The target is a DUF551 domain-containing protein from Pseudomonadota.

Target sequence: MSGWIKVSDKLPPPDEPVLVLYFRDIRVGVRCKETPGFEDTFSSYDYWDDAYDDGQAWEWNDVTHWMPLPEKPEQS

Starting nanobody, numbered sequentially: QVQLVESGGGLVQAGGSLRLSCVVSGSVGNHASVGWYRQAPGKQRELVAAISHIDVIEYVDSVKGRFTISKDNAKKTVYLQMNSLKPEDTADYFCNLWKRRFGYLNVWGQGTQVTVSS

Predicted starting complex, target first:
């Protein structure tokens, strides 16, 4: 059974790293929710971003599915 | 260190145009938003226009249709094209760069004065 969730059905909590299907690749991504400008009351907007790589943000429609990160294996 | 330098302010007659520039120096990465703010004498600073790192653009209602924010990533510059200027637009204009991902930044320029005569 796949644990994948369509973004059209449900979005993950903001700022939580998750597995995403970005285009055809599996990556660790984050749903970010921000306002334009500092200290502003403008409406917030959503975007997807790589969780760890300071690259350009992704196109919203290029992420189609997500799932929670798996638990880390036990360290022995 | 990240620094912002505004330029392009001045005295202009009502109905005229000015183009403000905000030049960013230093290492910022890819996740910063830039906004133009203004402060008239005796008033609180207000956001005028902002452009996010993903090109989400917002304007305060009083400038919609007259002002345009844009950026040139190669020159590390954000512009505010101000058309159909009114005396009410008279203020000190500041740019602000902020980001919360991959290092926090909240940096202000020194400002550039815009005076619109009637």
């Amino acid at each position: 059974m796949s644990g994948w969730i369509k973004v059209s059905d449900k979005l993950p909590p903001p700022d939580e790293p998750v597995l995403v299907l970005y285009f055809r690749d599996i990556r660790v991504g984050v749903r970010c929710k921000e306002t334009p400008g500092f200290e502003d009351t403008f409406s917030s907007y959503d975007y997807w971003d790589d969780a760890y790589d300071d690259g350009q943000a992704w196109e919203w429609n290029d992420v189609t599915h997500w799932m929670p990160l798996p638990e880390k294996p036990e360290q022995s | 260190q990240v620094q912002l330098v505004e330029s392009g302010g001045g005295l202009v007659q009502a109905g005229g145009s000015l183009r403000l520039s905000c030049v960013v120096s230093g290492s910022v990465g890819n996740h910063a938003s830039v906004g133009w703010y203004r402060q008239a004498p005796g008033k609180q600073r207000e956001l005028v226009a902002a452009i996010s790192h993903i090109d989400v653009i917002e304007y305060v209602d009083s400038v919609k249709g007259r002002f345009t924010i844009s950026k040139d990533n190669a020159k590390k510059t954000v512009y505010l094209q101000m058309n159909s200027l009114k005396p009410e637009d008279t203020a000190d204009y500041f740019c602000n760069l902020w980001k919360r991902r991959f290092g926090y930044l909240n940096v202000w320029g020194q400002g550039t004065q815009v005076t619109v005569s009637s």

All structures and effects on binding described here are computed predictions, untested by experiment.

Q: The binder's N106, in CDR3, rests against target F38. Is the variant with N to L at position 106 a weaker or stronger partner?

A: Stronger, the prediction suggests, and it becomes the parent for the next changes. L106 also rests against F38, and a nonpolar side chain may suit that ring. Elsewhere, binder S52 gains a hydrogen bond to target Y45, while binder N30 loses one to target D54.

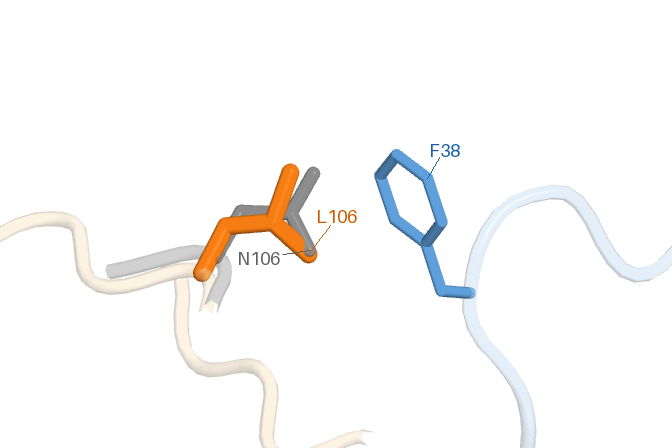
N to L at position 106 beside target F38, with the old side chain gray, the new one orange and target residues blue. These views use one predicted model apiece and draw its polar contacts as dashes; the text goes by what most predictions agree on, which may be fewer bonds.

Q: Binder N30 contacts target D54 and G55, binder E58 lies against target P36 and F42, and binder F102 covers target Y52, D53 and D54. What happens with N to E at position 30, E to K at position 58 and F to I at position 102?

A: Predicted binding deteriorates sharply, and the parent stays. No reliable bound structure emerges, so the three effects cannot be separated.

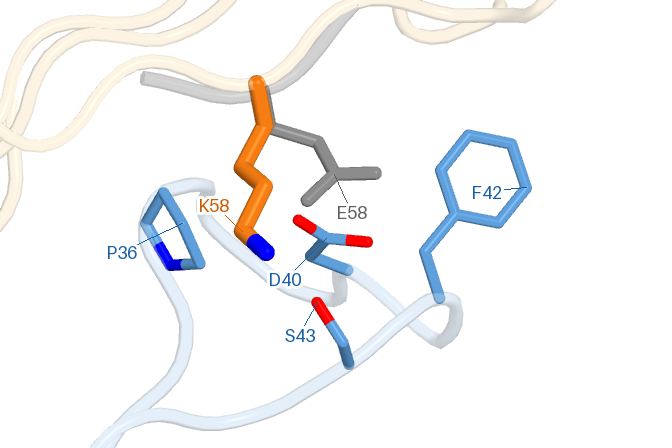
E to K at position 58, overlaid on the parent's pose, near target P36 and F42.

Q: In CDR1, binder H31 hydrogen-bonds to target D49 and D54, while V34 has no steady contact. In CDR3, R100 forms salt bridges with target D15 and E34. With H to R at position 31, V to F at position 34 and R to K at position 100, is binding tightened or loosened?

A: Tightened, by the look of the model, and all three changes carry forward. R31 forms salt bridges with target D49 and D54 and hydrogen-bonds to the G55 backbone. Binder F34 only grazes target P36, and K100 only grazes target E34. Arginine's charge plausibly suits the aspartates, though no change is tested alone here.

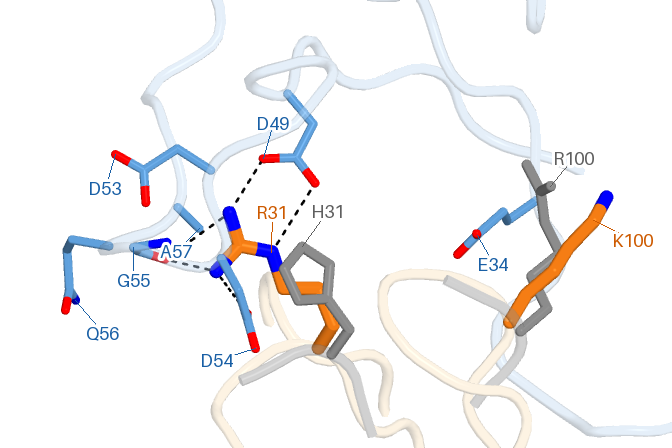
H to R at position 31 and R to K at position 100, with target E34, D49, D54 and G55.

Q: Binder R31 now pairs with target D49 and D54. Is R to I at position 31 likely to make the binder stickier?

A: No, it is predicted to be far less sticky, and the parent stays. I31 hardly reaches either aspartate. Binder K99 picks up a salt bridge to target D54, but that apparently cannot replace a long, positive side chain at 31.

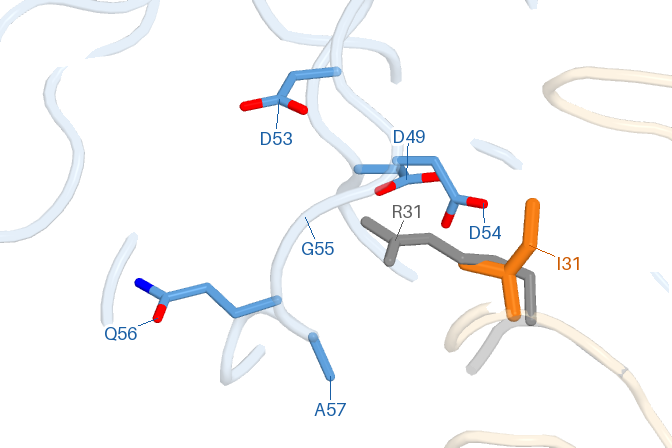
R to I at position 31, near target D49, D54 and G55.

Q: Binder E58, in CDR2, lies against target P36 and F42, and binder L106 against target F38. Is the variant with E to N at position 58 and L to N at position 106 a weaker or stronger partner?

A: Stronger, it appears from the model, and this becomes the parent. N58 keeps the F42 contact, and the restored N106 still meets F38. Binder W98 gains a hydrogen bond to target E34 and contact with P36, while binder Y37 shifts its hydrogen bond from the target's F38 backbone to E39. Shedding a negative charge may help against this acidic target, but the two changes are not separated.

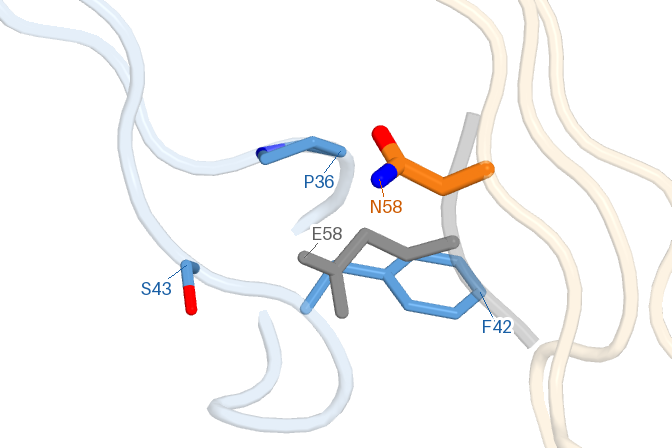
E to N at position 58, near target P36 and F42.

Q: Binder F102, in CDR3, covers target Y52, D53 and D54. What happens to binding with F to D at position 102?

A: Predicted binding deteriorates greatly, with no dependable pose, so the parent stays. The change probably both removes a broad packing surface and sets a negative charge beside target aspartates.

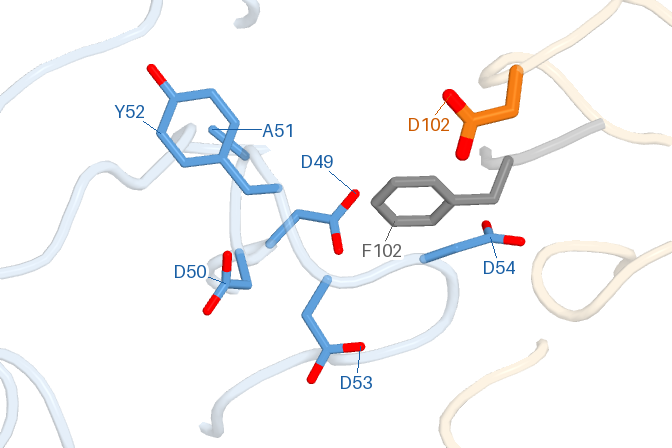
F to D at position 102, near target Y52, D53 and D54.

Q: In CDR2, binder S52 sits against target Y45, and Y59 brushes target F42. With S to I at position 52 and Y to K at position 59, is binding tightened or loosened?

A: Greatly loosened, by the prediction, and neither change is kept. The model finds no convincing pose. Isoleucine might crowd target Y45, but either change could be responsible.

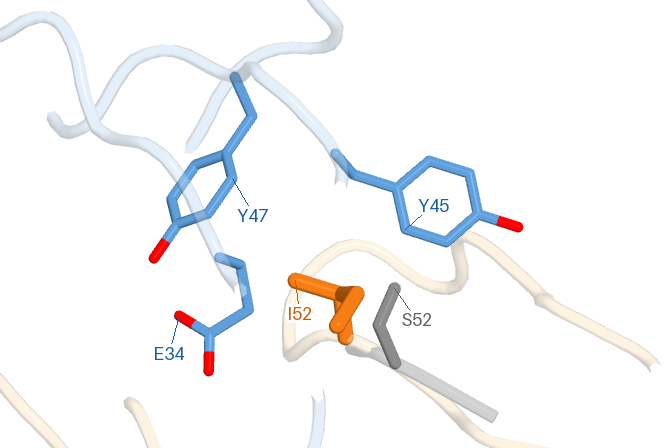
S to I at position 52, near target Y45 and Y47.

Q: Binder N30 hydrogen-bonds to the target's G55 backbone, and binder S52 meets target Y45. Binder R101 lies along target C32 and Y47, forms a salt bridge with D49 and hydrogen-bonds to the D50 backbone. Are N to R at position 30, S to A at position 52 and R to H at position 101 likely to make the binder stickier?

A: No, likely far less sticky, so the parent stands. No trustworthy pose is predicted. Histidine lacks arginine's reach and steady charge, a plausible but unisolated cause.

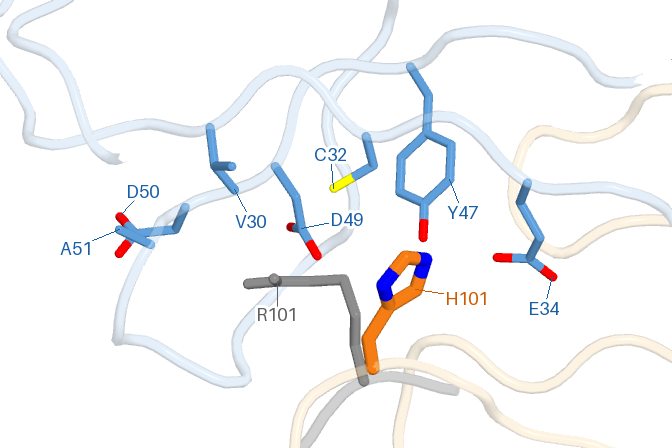
R to H at position 101, overlaid on the parent's pose, near target C32, Y47, D49 and D50.

Q: Binder K99, in CDR3, only skims target D54. Is the variant with K to Y at position 99 a weaker or stronger partner?

A: Much weaker, the model suggests, and it is dropped. Y99 also skims D54, while binder N30 loses its bond to target G55 and binder A50 leaves target F42. These small shifts hardly explain the drop, though losing positive charge near an acidic loop may matter.

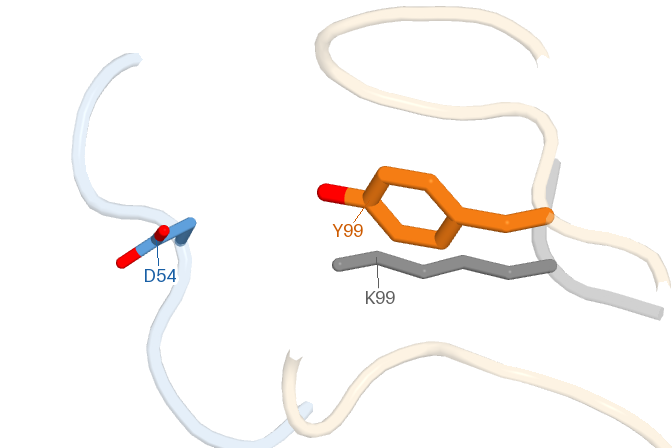
K to Y at position 99, near target D54.

Q: Binder R31 pairs with target D49 and D54, F102 covers target Y52 to D54, and L105 grazes target F38. What happens with R to L at position 31, F to E at position 102 and L to T at position 105?

A: Predicted binding deteriorates steeply, no reliable pose emerges, and the parent stays. The first two changes resemble earlier unfavorable ones and probably leave the binder poorly matched to the target's aspartates.

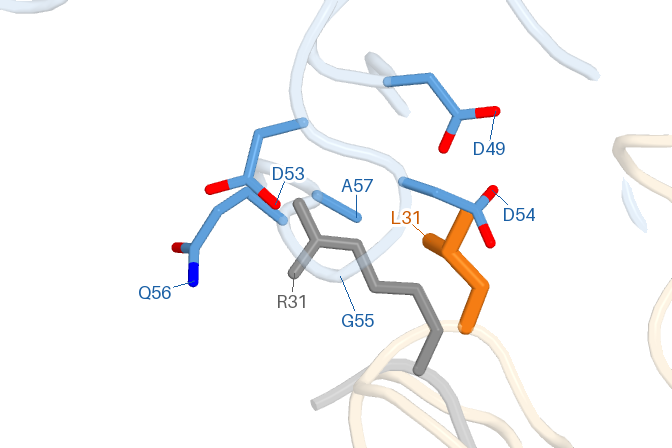
R to L at position 31, near target D49 and D54.

Q: Binder N58 touches target F42. In the current parent, K100 lies against target E34 and F38 and hydrogen-bonds to the T35 and G37 backbone. With N to F at position 58 and K to Q at position 100, is binding tightened or loosened?

A: Much loosened, by the look of the model, and neither change is kept. F58 contacts target P36 and F42. Q100 hydrogen-bonds to target E34 but lacks lysine's backbone bonds and charge. Binder A50 and V60 also leave target F42, so either site could be at fault.

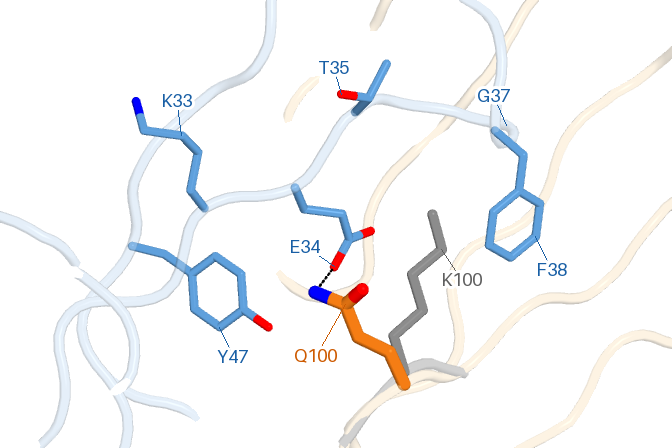
K to Q at position 100, near target E34, T35, G37 and F38.

Q: Binder R101 contacts target C32, Y47 and D50 and pairs with D49. Is R to E at position 101 likely to make the binder stickier?

A: No, it is predicted to be far less sticky, with no credible pose, and the parent remains. Reversing the charge presumably turns attraction to target D49 into repulsion.

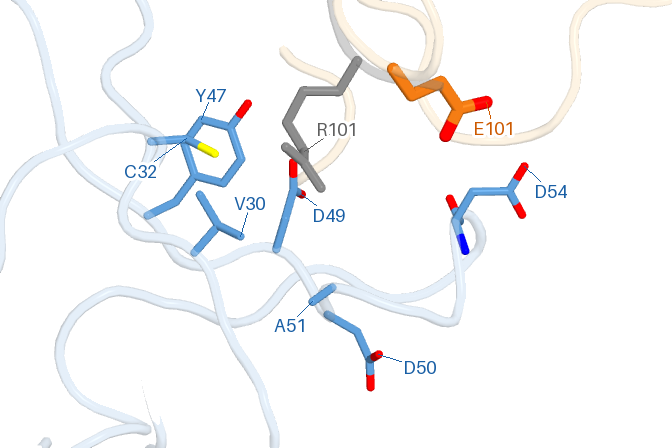
R to E at position 101, near target C32, Y47, D49 and D50.

Q: Binder Y59 and L105 lightly touch target F42 and F38 respectively, while F102 covers target Y52 to D54. Is the variant with Y to E at position 59, F to D at position 102 and L to Y at position 105 a weaker or stronger partner?

A: Far weaker, by prediction, and it is discarded. No dependable pose appears. Aspartate at 102 does the same alone, so this says little about the other changes.

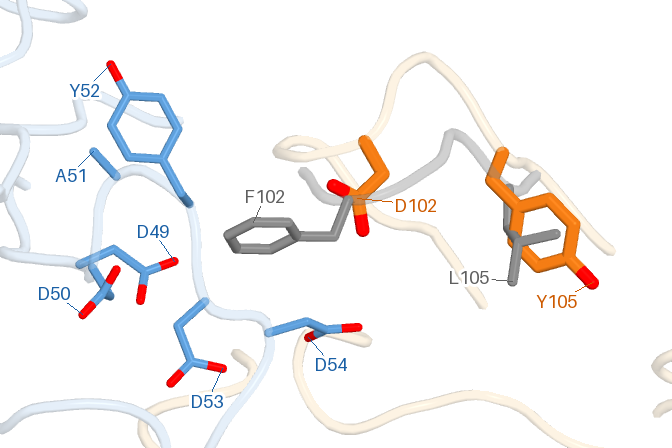
F to D at position 102 and L to Y at position 105, overlaid on the parent's pose, with target Y52, D53 and D54.

Q: Binder N58 rests on target F42. What happens to binding with N to L at position 58?

A: Predicted binding deteriorates markedly, and the parent stays. L58 contacts both target P36 and F42, but binder Y37 loses target E39 and binder A50 loses F42. As with phenylalanine here, a larger nonpolar side chain may unsettle neighboring contacts.

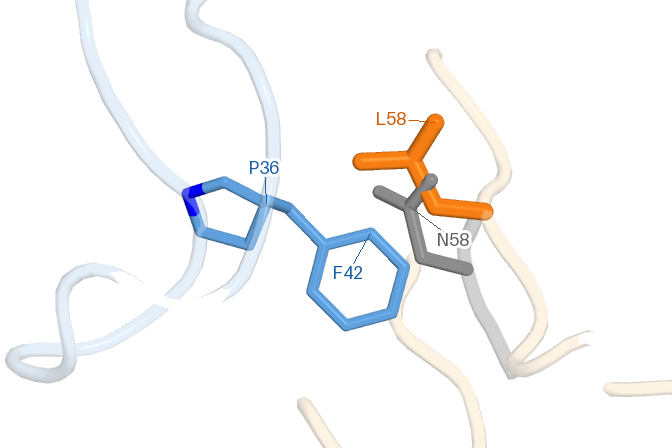
N to L at position 58, beside target P36 and F42.

Q: Binder S52 meets target Y45, Y59 brushes target F42, and K100 engages the target's E34 to F38 stretch. With S to L at position 52, Y to K at position 59 and K to N at position 100, is binding tightened or loosened?

A: Greatly loosened, the model suggests, and the parent is retained. Without a reliable pose the cause is uncertain, although asparagine may be too short to replace lysine's backbone bonds.

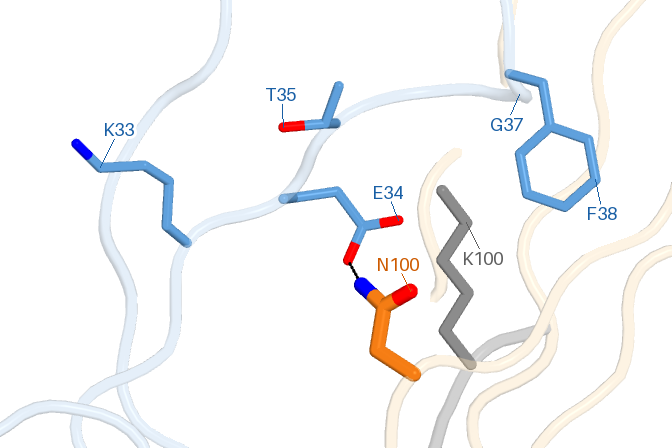
K to N at position 100, near target E34, T35, G37 and F38.

Q: Binder F102 covers target Y52 to D54, and L105 grazes target F38. Are F to S at position 102 and L to I at position 105 likely to make the binder stickier?

A: No, the binder is expected to be far less sticky, and both changes are dropped. I105 still grazes F38, but S102 scarcely reaches target D54. Binder R31 loses its salt bridge to D54, although R101 gains one to target D15. The ring at 102 may help seat neighboring residues.

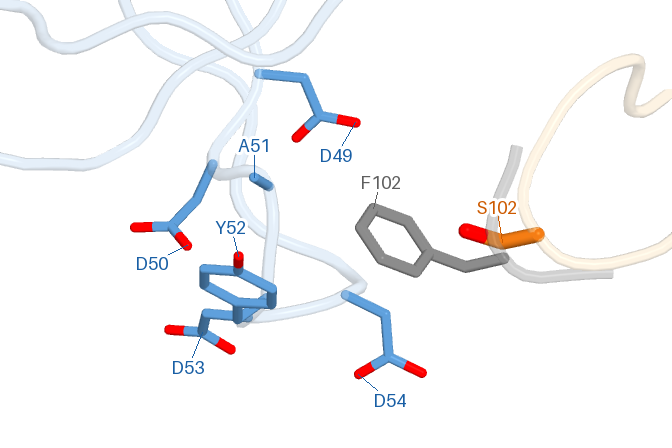
F to S at position 102, near target Y52, D53 and D54.

Q: Binder Y59 and N96 lightly touch target F42 and F38 respectively, and F102 covers target Y52 to D54. Is the variant with Y to I at position 59, N to D at position 96 and F to I at position 102 a weaker or stronger partner?

A: Much weaker, it appears from the model, so the parent stays. I59 and D96 remain marginal contacts. I102 reaches only target D54, and binder R31 loses its bonds to D54 and G55. Nonpolar character alone may be insufficient at 102, though the other changes could contribute.

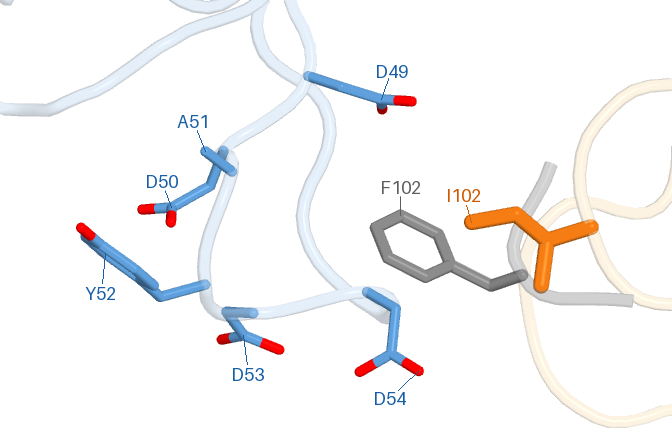
F to I at position 102, near target Y52, D53 and D54.

The best design overall carries H to R at position 31, V to F at position 34, E to N at position 58 and R to K at position 100. It is predicted to bind far better than the starting nanobody, with moderate confidence in the modeled interface.

Final sequence: QVQLVESGGGLVQAGGSLRLSCVVSGSVGNRASFGWYRQAPGKQRELVAAISHIDVINYVDSVKGRFTISKDNAKKTVYLQMNSLKPEDTADYFCNLWKKRFGYLNVWGQGTQVTVSS

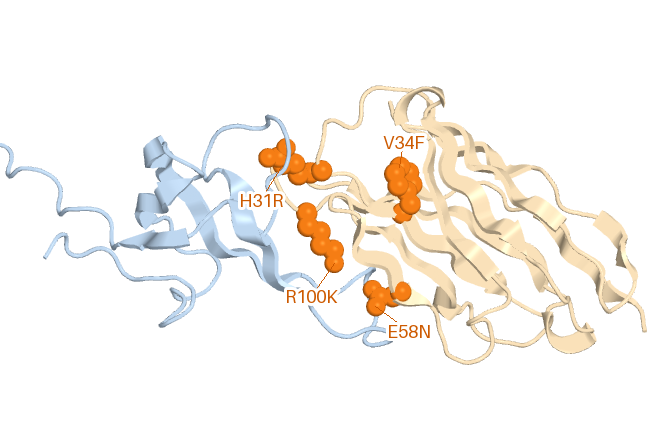
The final complex, with the target pale blue, the binder pale orange and side chains that differ from the start as orange spheres.

The predictions favor long, positive binder side chains facing this target's acidic residues: R31 at target D49 and D54, and R101 at D49. They also favor lysine over tyrosine at 99 and, less certainly, lysine at 100 beside target E34. Binder F102 appears to need its broad ring to cover target Y52 to D54. Binder W98, Y104 and N106 meet target F38, while binder residues 52 to 56 lie against target Y45 and Y47, and small, neutral N58 suits the site beside target F42. The changes to avoid, by these predictions, are acidic residues at 101 or 102, smaller side chains at 102, and nonpolar replacements at 31 or 58.